# Antibody replacements against a nitrite reductase small subunit

The target is the small subunit of nitrite reductase (NADH) from Actinomycetes, its residues written without a prefix: MTVLNDVQVWTTACAYDRLIPGRGVGVLLDDGTQAALFRLDDGSVHAVGNIDPFSGAAVLSRGIVGDRGGRATVQSPLLKQAFALDDGSCLDDPRVSVPVYQVRVTPEGEIQIAA

The starting antibody Fv, numbered sequentially along its heavy (H:) and light (L:) chains: VH: QVQLVQSGAEVKKPGSSVKVSCKASGGIISRLAISWVRQAPGQGLEWMGWILQILDATNYAQKFQGRVIITADESSNTAYMELNSLKSEDTAVYYCAKAKEREDDGDYSTPGEPLDIWGQGTMVTVSS VL: DIVLTQTPLSLPVSLGDQASISCRSSQSVVFSNGDTLLHWYLQKPGQSPKLLIYKVSNRFSGVPDRFSGSGSGTDFTLKISRVEAEDLGVYFCSQPSPPLELTFGAGTKLELK

Predicted complex (target, then binder):
Amino acid sequence: MTVLNDVQVWTTACAYDRLIPGRGVGVLLDDGTQAALFRLDDGSVHAVGNIDPFSGAAVLSRGIVGDRGGRATVQSPLLKQAFALDDGSCLDDPRVSVPVYQVRVTPEGEIQIAA
Amino acid sequence: QVQLVQSGAEVKKPGSSVKVSCKASGGIISRLAISWVRQAPGQGLEWMGWILQILDATNYAQKFQGRVIITADESSNTAYMELNSLKSEDTAVYYCAKAKEREDDGDYSTPGEPLDIWGQGTMVTVSS
Amino acid sequence: DIVLTQTPLSLPVSLGDQASISCRSSQSVVFSNGDTLLHWYLQKPGQSPKLLIYKVSNRFSGVPDRFSGSGSGTDFTLKISRVEAEDLGVYFCSQPSPPLELTFGAGTKLELK
């Protein structure tokens, strides 16, 4: 039995099968947070903050999914910085990161994100 | 060749609002990163914010946050800057300007690149 | 917030002189691709500003080669090797900072003695 310290709020984003591998979608969470949700070619799903910290614009869901050194990344469509989807770190500036959110796929096949 | 043509001069009272237009030709406004920059008489240049409509992206200078609204209308190929709660210190020439395209970017200009095309400016006078 | 300090604020010259204008940034801002986004604009009397030099040293299209830019870190310089009448006006440096806020220097007025 896993004991959680906090009550988590899960937002239903979309059906897993509707999310195109290598493409992102923006999701507004219940607390007003904007997340960027991605499905990778290996079938894994990841969610990071949608706000590009270098531009202040909520555009990371429109970024290019890629790989650097075996780490899955998203590259901002504005200034081209890459963020690791596993921990949110900016690979081009170690002082900068984006938040990473928990994701799950329900038995009904829906992707959900927790802030 | 992109050109930016702005609306005419305005005289406003304190507490009112102004909305300045910036019509593009030779380019599609939604793909241009448009900045608004003002210049008070005898003073330097002050950036107010930018819009890049194709990405649904805006950014405002902290000083103007809450008072400025920057929009664009693709059907009229026009960007707008609205400044609310005008004060006498808002008397200035207001410019729109587009950012240059990045060499490694596709079909739109990018905020943060230098401002390569400027409108002619719009004088806004705020007086009682 | 970045502050750009230009010196001098006024630079009286004779035609044909060399001119040198300084821009000092309160912070060094280098983007991840190695670019320093320090730009120079010229505003001639009664006109809108025009782009002159971008990314420290690149002349914009149509800008004569008597204009050159240099510098790194926090210190940048615009030089005019031989001032012509069409060069008179106010020169502004500019630098964006994250999150893409633009800052301008106060300007340097290049004017005849």
């Amino acid at each position: 039995m896993t004991v959680l310290n906090d009550v988590q709020v899960w937002t239903t984003a979309c059906a897993y099968d509707r999310l195109i591998p290598g493409r992102g979608v923006g999701v507004l969470l219940d607390d007003g947070t904007q997340a960027a949700l991605f499905r990778l070619d290996d079938g894994s799903v990841h969610a990071v903050g949608n706000i590009d910290p270098f531009s202040g614009a909520a555009v990371l869901s429109r970024g290019i999914v890629g790989d650097r050194g075996g780490r899955a990344t998203v590259q901002s469509p504005l200034l081209k910085q890459a963020f690791a989807l596993d921990d949110g770190s900016c690979l081009d500036d170690p002082r900068v990161s984006v938040p990473v959110y928990q994701v799950r796929v329900t038995p009904e096949g829906e992707i959900q994100i927790a802030a | 060749q992109v050109q930016l043509v702005q609306s005419g001069a305005e005289v406003k009272k304190p507490g009112s609002s102004v909305k300045v237009s910036c019509k593009a030709s030779g380019g599609i406004i939604s793909r241009l990163a448009i900045s608004w920059v003002r210049q008070a008489p005898g003073q330097g240049l002050e950036w107010m914010g930018w819009i890049l409509q194709i990405l649904d992206a805006t950014n405002y200078a902290q000083k103007f946050q809450g008072r400025v609204i920057i929009t664009a209308d693709e059907s009229s190929n026009t960007a707008y800057m609205e400044l609310n709660s005008l004060k006498s210190e808002d008397t200035a020439v207001y410019y729109c300007a587009k950012a240059k395209e990045r060499e490694d970017d596709g079909d739109y200009s990018t905020p943060g690149e230098p401002l390569d095309i400027w409108g002619q400016g719009t004088m806004v006078t705020v007086s009682s | 917030d970045i502050v750009l300090t230009q010196t001098p604020l006024s630079l009286p010259v004779s035609l044909g002189d060399q001119a040198s204008i300084s821009c000092r940034s309160s912070q060094s801002v280098v983007f991840s691709n190695g670019d320093t986004l320090l730009h120079w604009y010229l505003q001639k009397p009664g006109q809108s500003p025009k782009l002159l030099i971008y990314k420290v040293s690149n002349r914009f299209s149509g800008v004569p080669d008597r204009f050159s830019g240099s510098g790194s870190g926090t210190d940048f310089t615009l030089k005019i090797s031989r001032v012509e009448a069409e060069d008179l006006g106010v020169y502004f440096c500019s630098q964006p900072s994250p999150p893409l806020e633009l800052t301008f220097g106060a300007g340097t007025k290049l004017e005849l003695k």

All structures and binding effects described here are computed predictions, not experimental measurements.

## H:Thr58→Tyr, H:Thr110→Val, H:Gly112→Leu and L:Phe31→Tyr

Problem: One replacement falls in CDR-H2, two in CDR-H3 and one in CDR-L1. How does this mutant compare with the starting design, our first incumbent?

Solution: It comes out ahead in the prediction and becomes the incumbent, carrying all four replacements forward. H:Val110 rests against the target's Leu78, where threonine only grazed Leu78 and Leu79. H:Leu112 reaches Leu79, while glycine had no steady contact. H:Tyr58 now brushes target Ala57, and the unchanged H:Trp50 settles against that alanine too. Meanwhile, L:31 loses its contact with Leu79, and L:Ser32 its contact with Asp92.

Covering two target leucines with nonpolar side chains plausibly outweighs these losses, though no single replacement can take the credit.

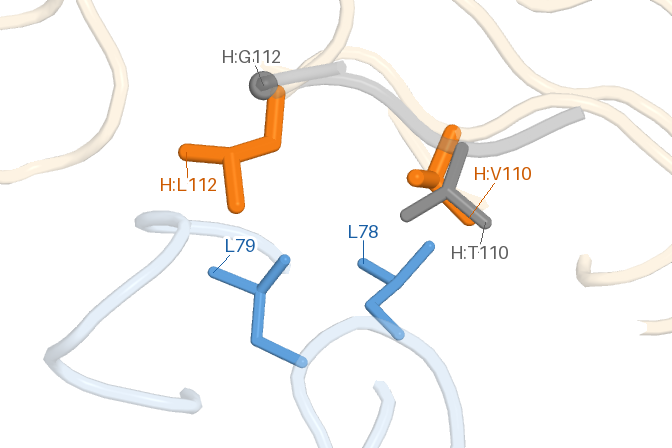
H:Thr110→Val and H:Gly112→Leu beside Leu78 and Leu79, with old side chains gray, new ones orange and target residues blue. In every panel, a dashed line is a polar contact in that particular model; the text follows the consensus of the predictions, so the two can differ.

## H:Trp50→Gln

Problem: What happens when glutamine takes the place of this CDR-H2 tryptophan?

Solution: The mutant falls far behind in the prediction. Tryptophan lies against target Ala57 and Leu78, whereas the glutamine version cannot be placed on the target with confidence. A flexible, polar amide is probably a poor substitute for a broad ring over these nonpolar residues.

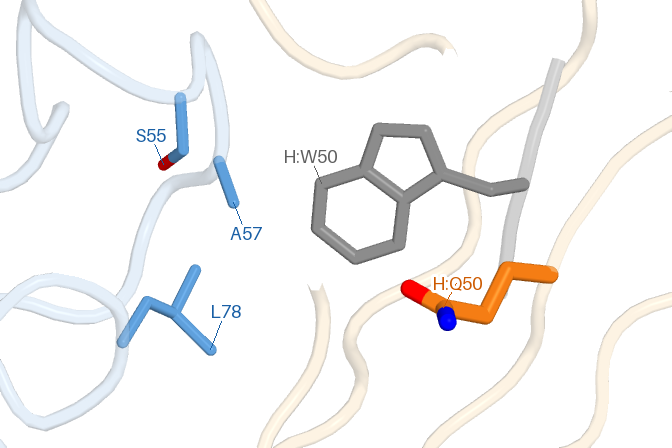
H:Trp50→Gln with target Ser55, Ala57 and Leu78.

## H:Asp56→Ser, H:Tyr108→Asp, H:Val110→Pro and L:Pro99→Thr

Problem: How does the design fare with these changes across CDR-H2, CDR-H3 and CDR-L3?

Solution: It comes out far behind, with no reliable predicted complex. In the incumbent, H:Asp56 forms a salt bridge with Arg62, H:Tyr108 hydrogen-bonds to the backbone of Pro77, H:Val110 covers Leu78, and L:Pro99 skims the target loop from Pro53 to Gly56. Serine lacks the charge, aspartate lacks tyrosine's reach, and exchanging prolines may reshape two loops. Any of these could contribute.

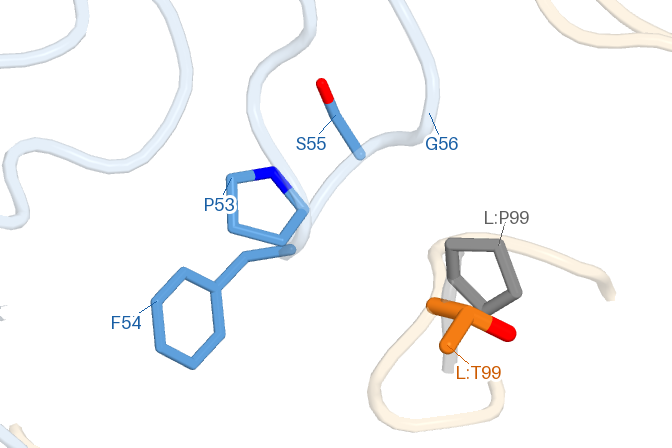
L:Pro99→Thr, laid onto the incumbent's pose, with target Pro53, Phe54, Ser55 and Gly56.

## H:Ala57→Met

Problem: Does a longer nonpolar side chain suit this CDR-H2 position?

Solution: The prediction puts it far behind. The antibody's alanine lightly touches target Ala57 and Val59, and with methionine no convincing binding arrangement emerges. The neighbours are nonpolar, so lack of room is a likelier explanation than mismatched chemistry.

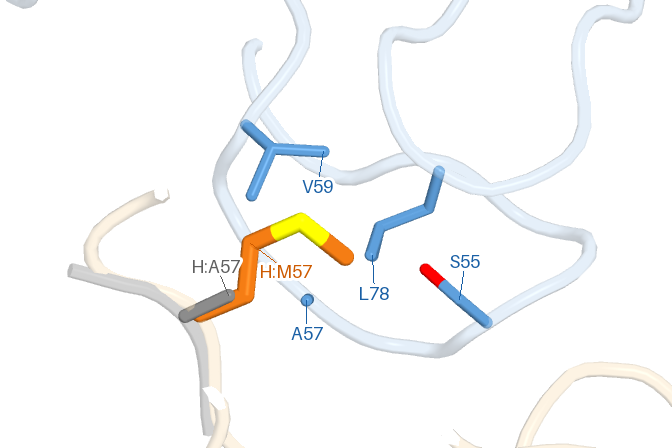
H:Ala57→Met, laid onto the incumbent's pose, with target Ser55, Ala57, Val59 and Leu78.

## H:Ile54→Leu

Problem: What follows from moving a side-chain branch in CDR-H2?

Solution: The two designs come out about level in the prediction, and the incumbent stays. Isoleucine only grazes Arg62, and leucine makes no lasting contact. Such a marginal touch seems to contribute little.

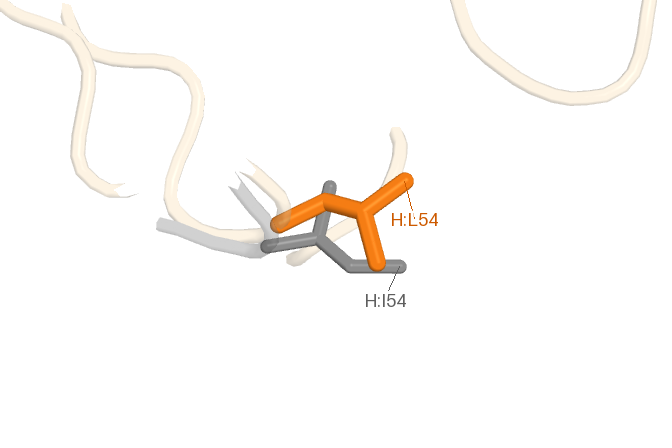
H:Ile54→Leu, with no target residue near enough to draw.

## H:Leu52→Val

Problem: This replacement shortens a CDR-H2 side chain by one carbon. Which way does the comparison go?

Solution: Valine comes out ahead in the prediction, and the mutant becomes the incumbent. Both residues touch Leu78 only lightly, so the contacts do not explain the gain. The smaller side chain may leave its neighbours more room to settle.

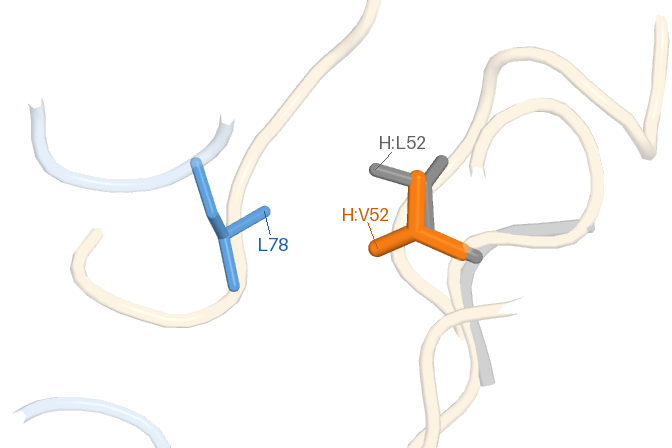
H:Leu52→Val beside target Leu78.

## H:Val52→Phe

Problem: What does an aromatic ring do at the same position?

Solution: This mutant finishes behind in the prediction. Phenylalanine does make fuller contact with Leu78, but H:Val110 loses its hold on that leucine and H:Tyr108 loses its hydrogen bond to Pro77. The ring appears to gain its contact at the expense of CDR-H3. Since valine also beats leucine, this position seems to favor a compact side chain.

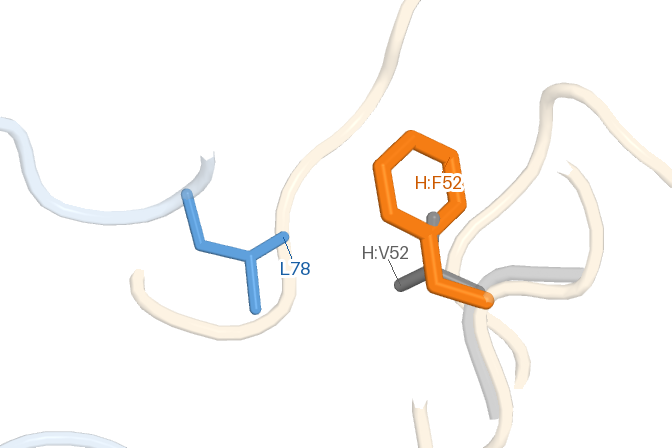
H:Val52→Phe beside target Leu78.

## L:Val29→Ile

Problem: How does one extra carbon in CDR-L1 affect the design?

Solution: It leaves the mutant behind in the prediction. Neither residue has a steady contact with the target, yet on the other chain H:Asn59 loses its contact with target Gly56. The effect is presumably indirect, perhaps a small shift in how the antibody sits.

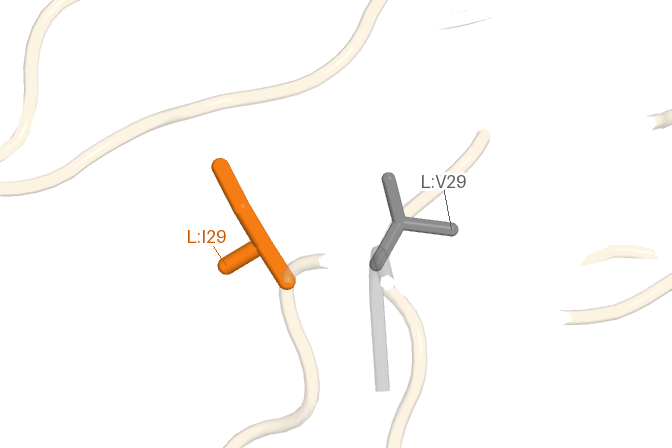
L:Val29→Ile, with no target residue within drawing range.

## H:Leu55→Met, H:Tyr58→Arg, H:Tyr108→His and H:Val110→Ile

Problem: With two replacements in CDR-H2 and two in CDR-H3, where does this mutant land?

Solution: It lands far behind, and its predicted position on the target is uncertain. The incumbent's H:Leu55 lies against Pro77 and Leu78 and makes a backbone hydrogen bond to Arg62. H:Tyr58 brushes target Gly56 and Ala57, H:Tyr108 bonds to Pro77, and H:Val110 meets Leu78. Methionine and isoleucine stay nonpolar but alter the fit, histidine shortens the reach, and arginine adds charge. Their effects cannot be separated here.

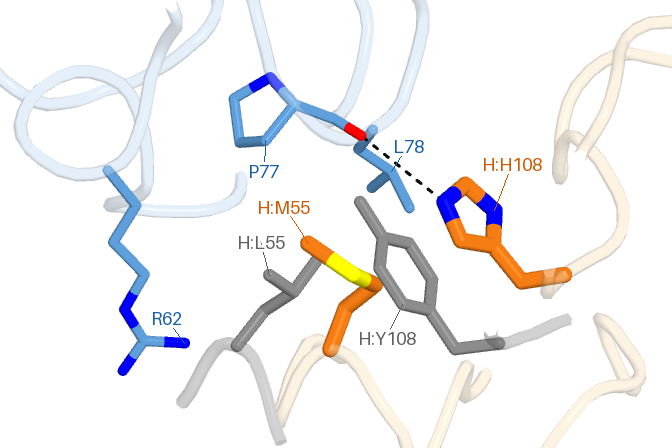
H:Leu55→Met and H:Tyr108→His with target Arg62, Pro77 and Leu78.

## H:Tyr58→Val

Problem: What if this CDR-H2 tyrosine alone changes, to valine?

Solution: The mutant comes out far behind, without a dependable predicted complex. Tyrosine's faint contacts with target Gly56 and Ala57 do not account for so large a drop. The ring may support the loop in the current design, although the starting antibody engages the target with threonine here.

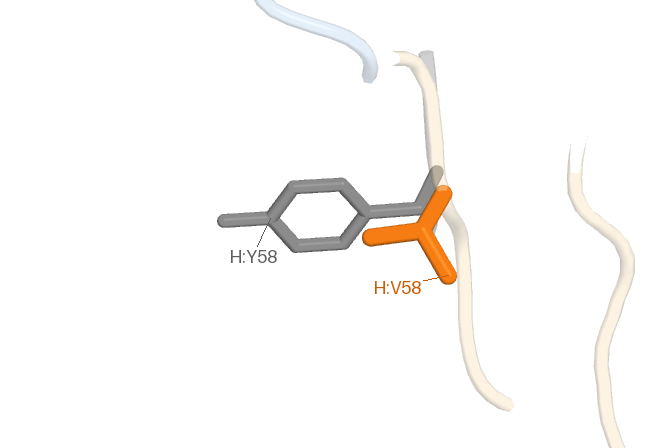
H:Tyr58→Val, with no target residue close enough to show.

## H:Ile54→Phe, H:Leu55→Asn, H:Tyr108→Phe and L:Leu100→Tyr

Problem: Three new rings and an amide enter CDR-H2, CDR-H3 and CDR-L3. What is the result?

Solution: The prediction places the mutant far behind and settles on no trustworthy arrangement. H:Ile54 has no steady contact to lose in this incumbent. However, asparagine makes H:55 polar beside Pro77 and Leu78, and phenylalanine at H:108 lacks the hydroxyl that can bond to Pro77. Tyrosine also adds bulk where L:Leu100 fits against Ser55 and Leu79. Each is a plausible cost, but none is isolated.

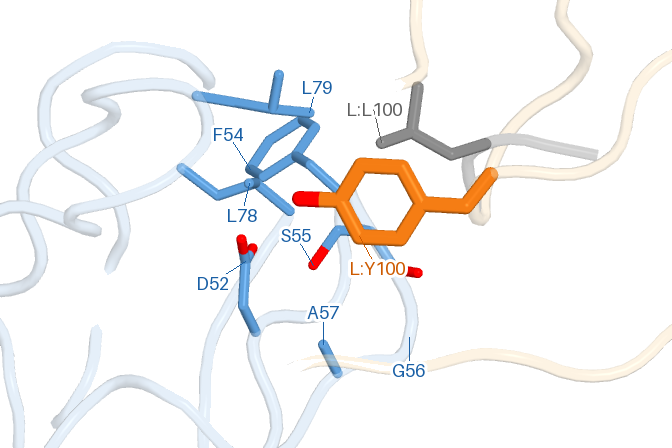
L:Leu100→Tyr, laid onto the incumbent's pose, with target Asp52, Phe54, Ser55, Gly56, Ala57, Leu78 and Leu79.

## H:Asp56→Gly

Problem: How does CDR-H2 respond to glycine in place of aspartate?

Solution: Glycine comes out behind in the prediction. Aspartate lies against Arg62 and pairs with its positive charge, while glycine retains only a slight touch. H:Ile54 gains a backbone hydrogen bond to Arg62, but H:Asn59 loses contact with target Gly56. The new bond apparently does not make up for these losses.

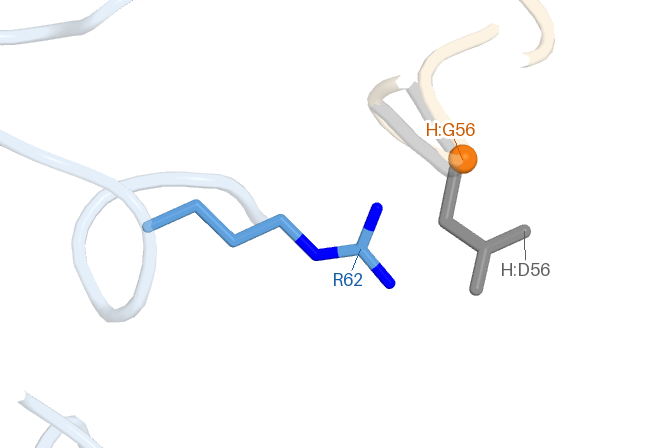
H:Asp56→Gly beside target Arg62.

## H:Asp56→Leu

Problem: And how does leucine, close to aspartate in shape but uncharged, perform there?

Solution: It also ends up behind the incumbent in the prediction. Leucine keeps the close contact with Arg62 but cannot form the salt bridge. Together with the glycine mutant, this suggests that the negative charge matters beyond simply filling the space.

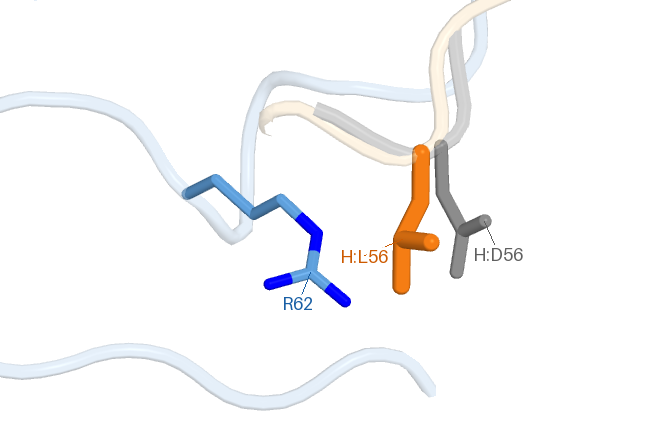
H:Asp56→Leu beside target Arg62.

## H:Ala57→Phe, H:Tyr58→Arg, H:Asp104→Gln and H:Pro111→Ala

Problem: What comes of changing these two CDR-H2 and two CDR-H3 residues together?

Solution: The mutant trails far behind in the prediction and cannot be confidently positioned. All four original contacts are light: H:Ala57 with target Ala57 and Val59, H:Tyr58 with target Gly56 and Ala57, H:Asp104 with Lys80, and H:Pro111 with Leu78. Enlarging H:57 and removing the H:58 ring echo earlier single replacements that fared badly. Losing a negative charge near lysine, or proline's rigidity, could also matter.

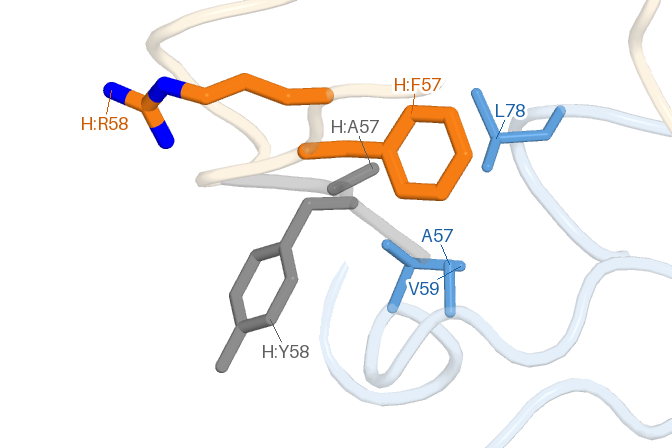
H:Ala57→Phe and H:Tyr58→Arg with target Ala57, Val59 and Leu78.

## L:Pro99→Lys

Problem: What does lysine do in place of this CDR-L3 proline?

Solution: It sends the mutant far behind in the prediction, and no credible complex is found. Proline skims Pro53, Phe54, Ser55 and Gly56, a stretch with no acidic side chain to welcome lysine. A compact ring that constrains the backbone probably suits this spot better than a long, charged chain.

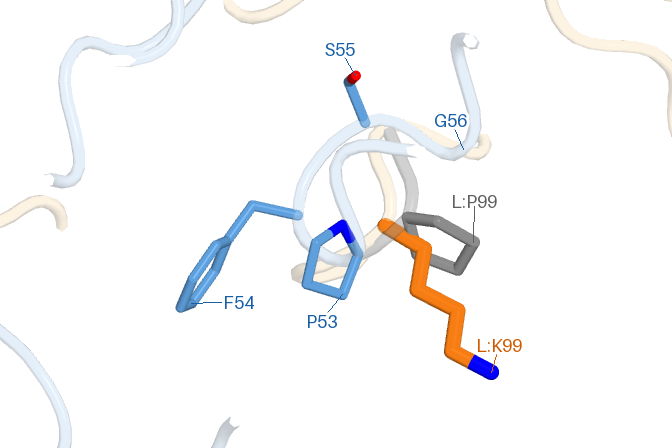
L:Pro99→Lys, laid onto the incumbent's pose, with target Pro53, Phe54, Ser55 and Gly56.

## H:Arg102→Tyr

Problem: How does trading a positive charge for a ring in CDR-H3 turn out?

Solution: The mutant comes out far behind, with its predicted binding position unresolved. Arginine has no steady target contact, so the contacts offer no explanation. It may help organize this long, acidic loop from within.

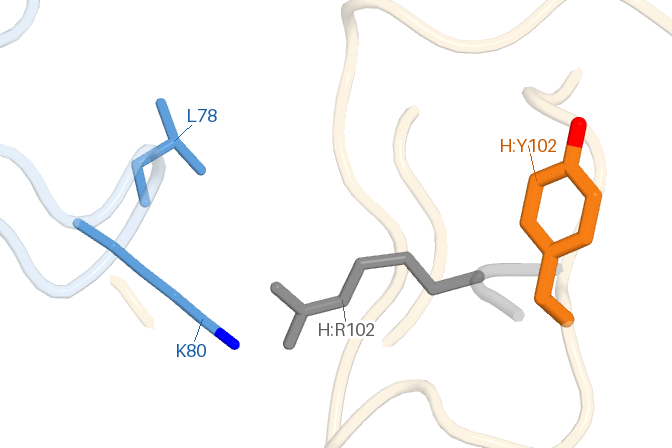
H:Arg102→Tyr, laid onto the incumbent's pose, with target Leu78 and Lys80.

## L:Pro96→Gly

Problem: Here CDR-L3 exchanges the most constrained residue for the most flexible. How does it compare?

Solution: Glycine comes out ahead in the prediction, making this mutant the incumbent. Neither residue contacts the target steadily, so the cause is unclear. A freer backbone may help the nearby loop residues fit.

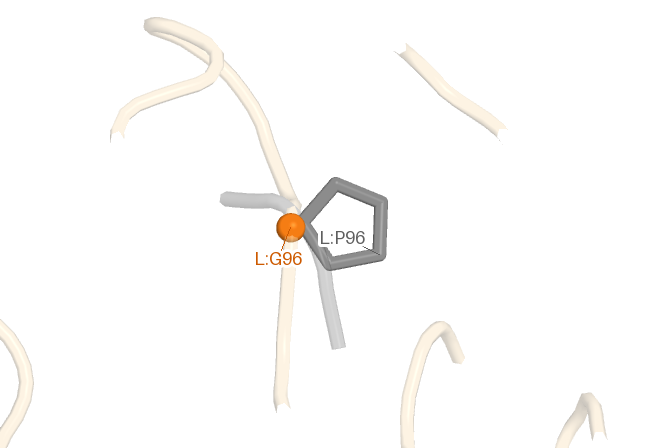
L:Pro96→Gly, with no target residue near enough to appear.

## The resulting design

The best design overall is this incumbent: VH: QVQLVQSGAEVKKPGSSVKVSCKASGGIISRLAISWVRQAPGQGLEWMGWIVQILDAYNYAQKFQGRVIITADESSNTAYMELNSLKSEDTAVYYCAKAKEREDDGDYSVPLEPLDIWGQGTMVTVSS VL: DIVLTQTPLSLPVSLGDQASISCRSSQSVVYSNGDTLLHWYLQKPGQSPKLLIYKVSNRFSGVPDRFSGSGSGTDFTLKISRVEAEDLGVYFCSQGSPPLELTFGAGTKLELK

It carries H:Leu52→Val, H:Thr58→Tyr, H:Thr110→Val, H:Gly112→Leu, L:Phe31→Tyr and L:Pro96→Gly. It comes out far ahead of the start in the prediction, although confidence in its modelled interface is only moderate.

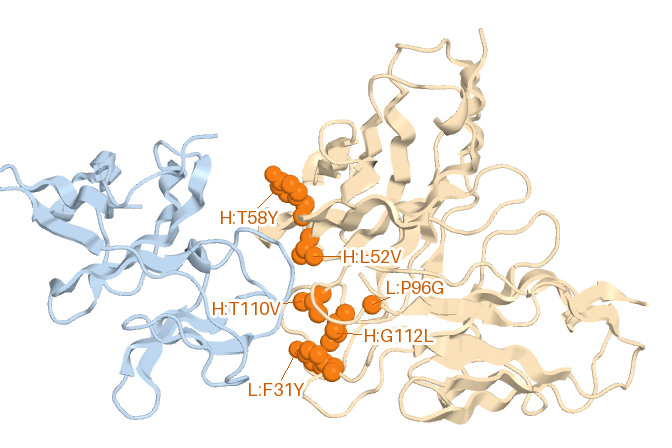
The whole final complex, with the target pale blue, the antibody pale orange and side chains that differ from the start as orange spheres.

## What this target wants from a binder

The predictions favor nonpolar cover for the target loop from Pro77 to Leu79: H:Leu55 over Pro77 and Leu78, H:Val110 over Leu78, and H:Leu112 and L:Leu100 over Leu79. The loop from Phe54 to Ala57 is met by rings and a leucine, with L:Pro98 at Phe54, L:Pro99 and L:Leu100 at Ser55, and H:Trp50 at Ser55 and Ala57.

Polar contacts complete the modelled interface. The helical Arg62 favors a negative partner at H:56 and bonds to the backbone of H:Leu55. H:Tyr108 hydrogen-bonds to the Pro77 backbone, and H:Asn59 to the Ser55 backbone while resting against Gly56.

Around these contacts, the predictions favor small residues at H:52 and H:57, glycine at L:96, and keeping H:Tyr58, H:Arg102 and L:Val29. They argue against glutamine at H:50, an uncharged H:56, lysine at L:99, and added bulk that wins one contact by displacing others.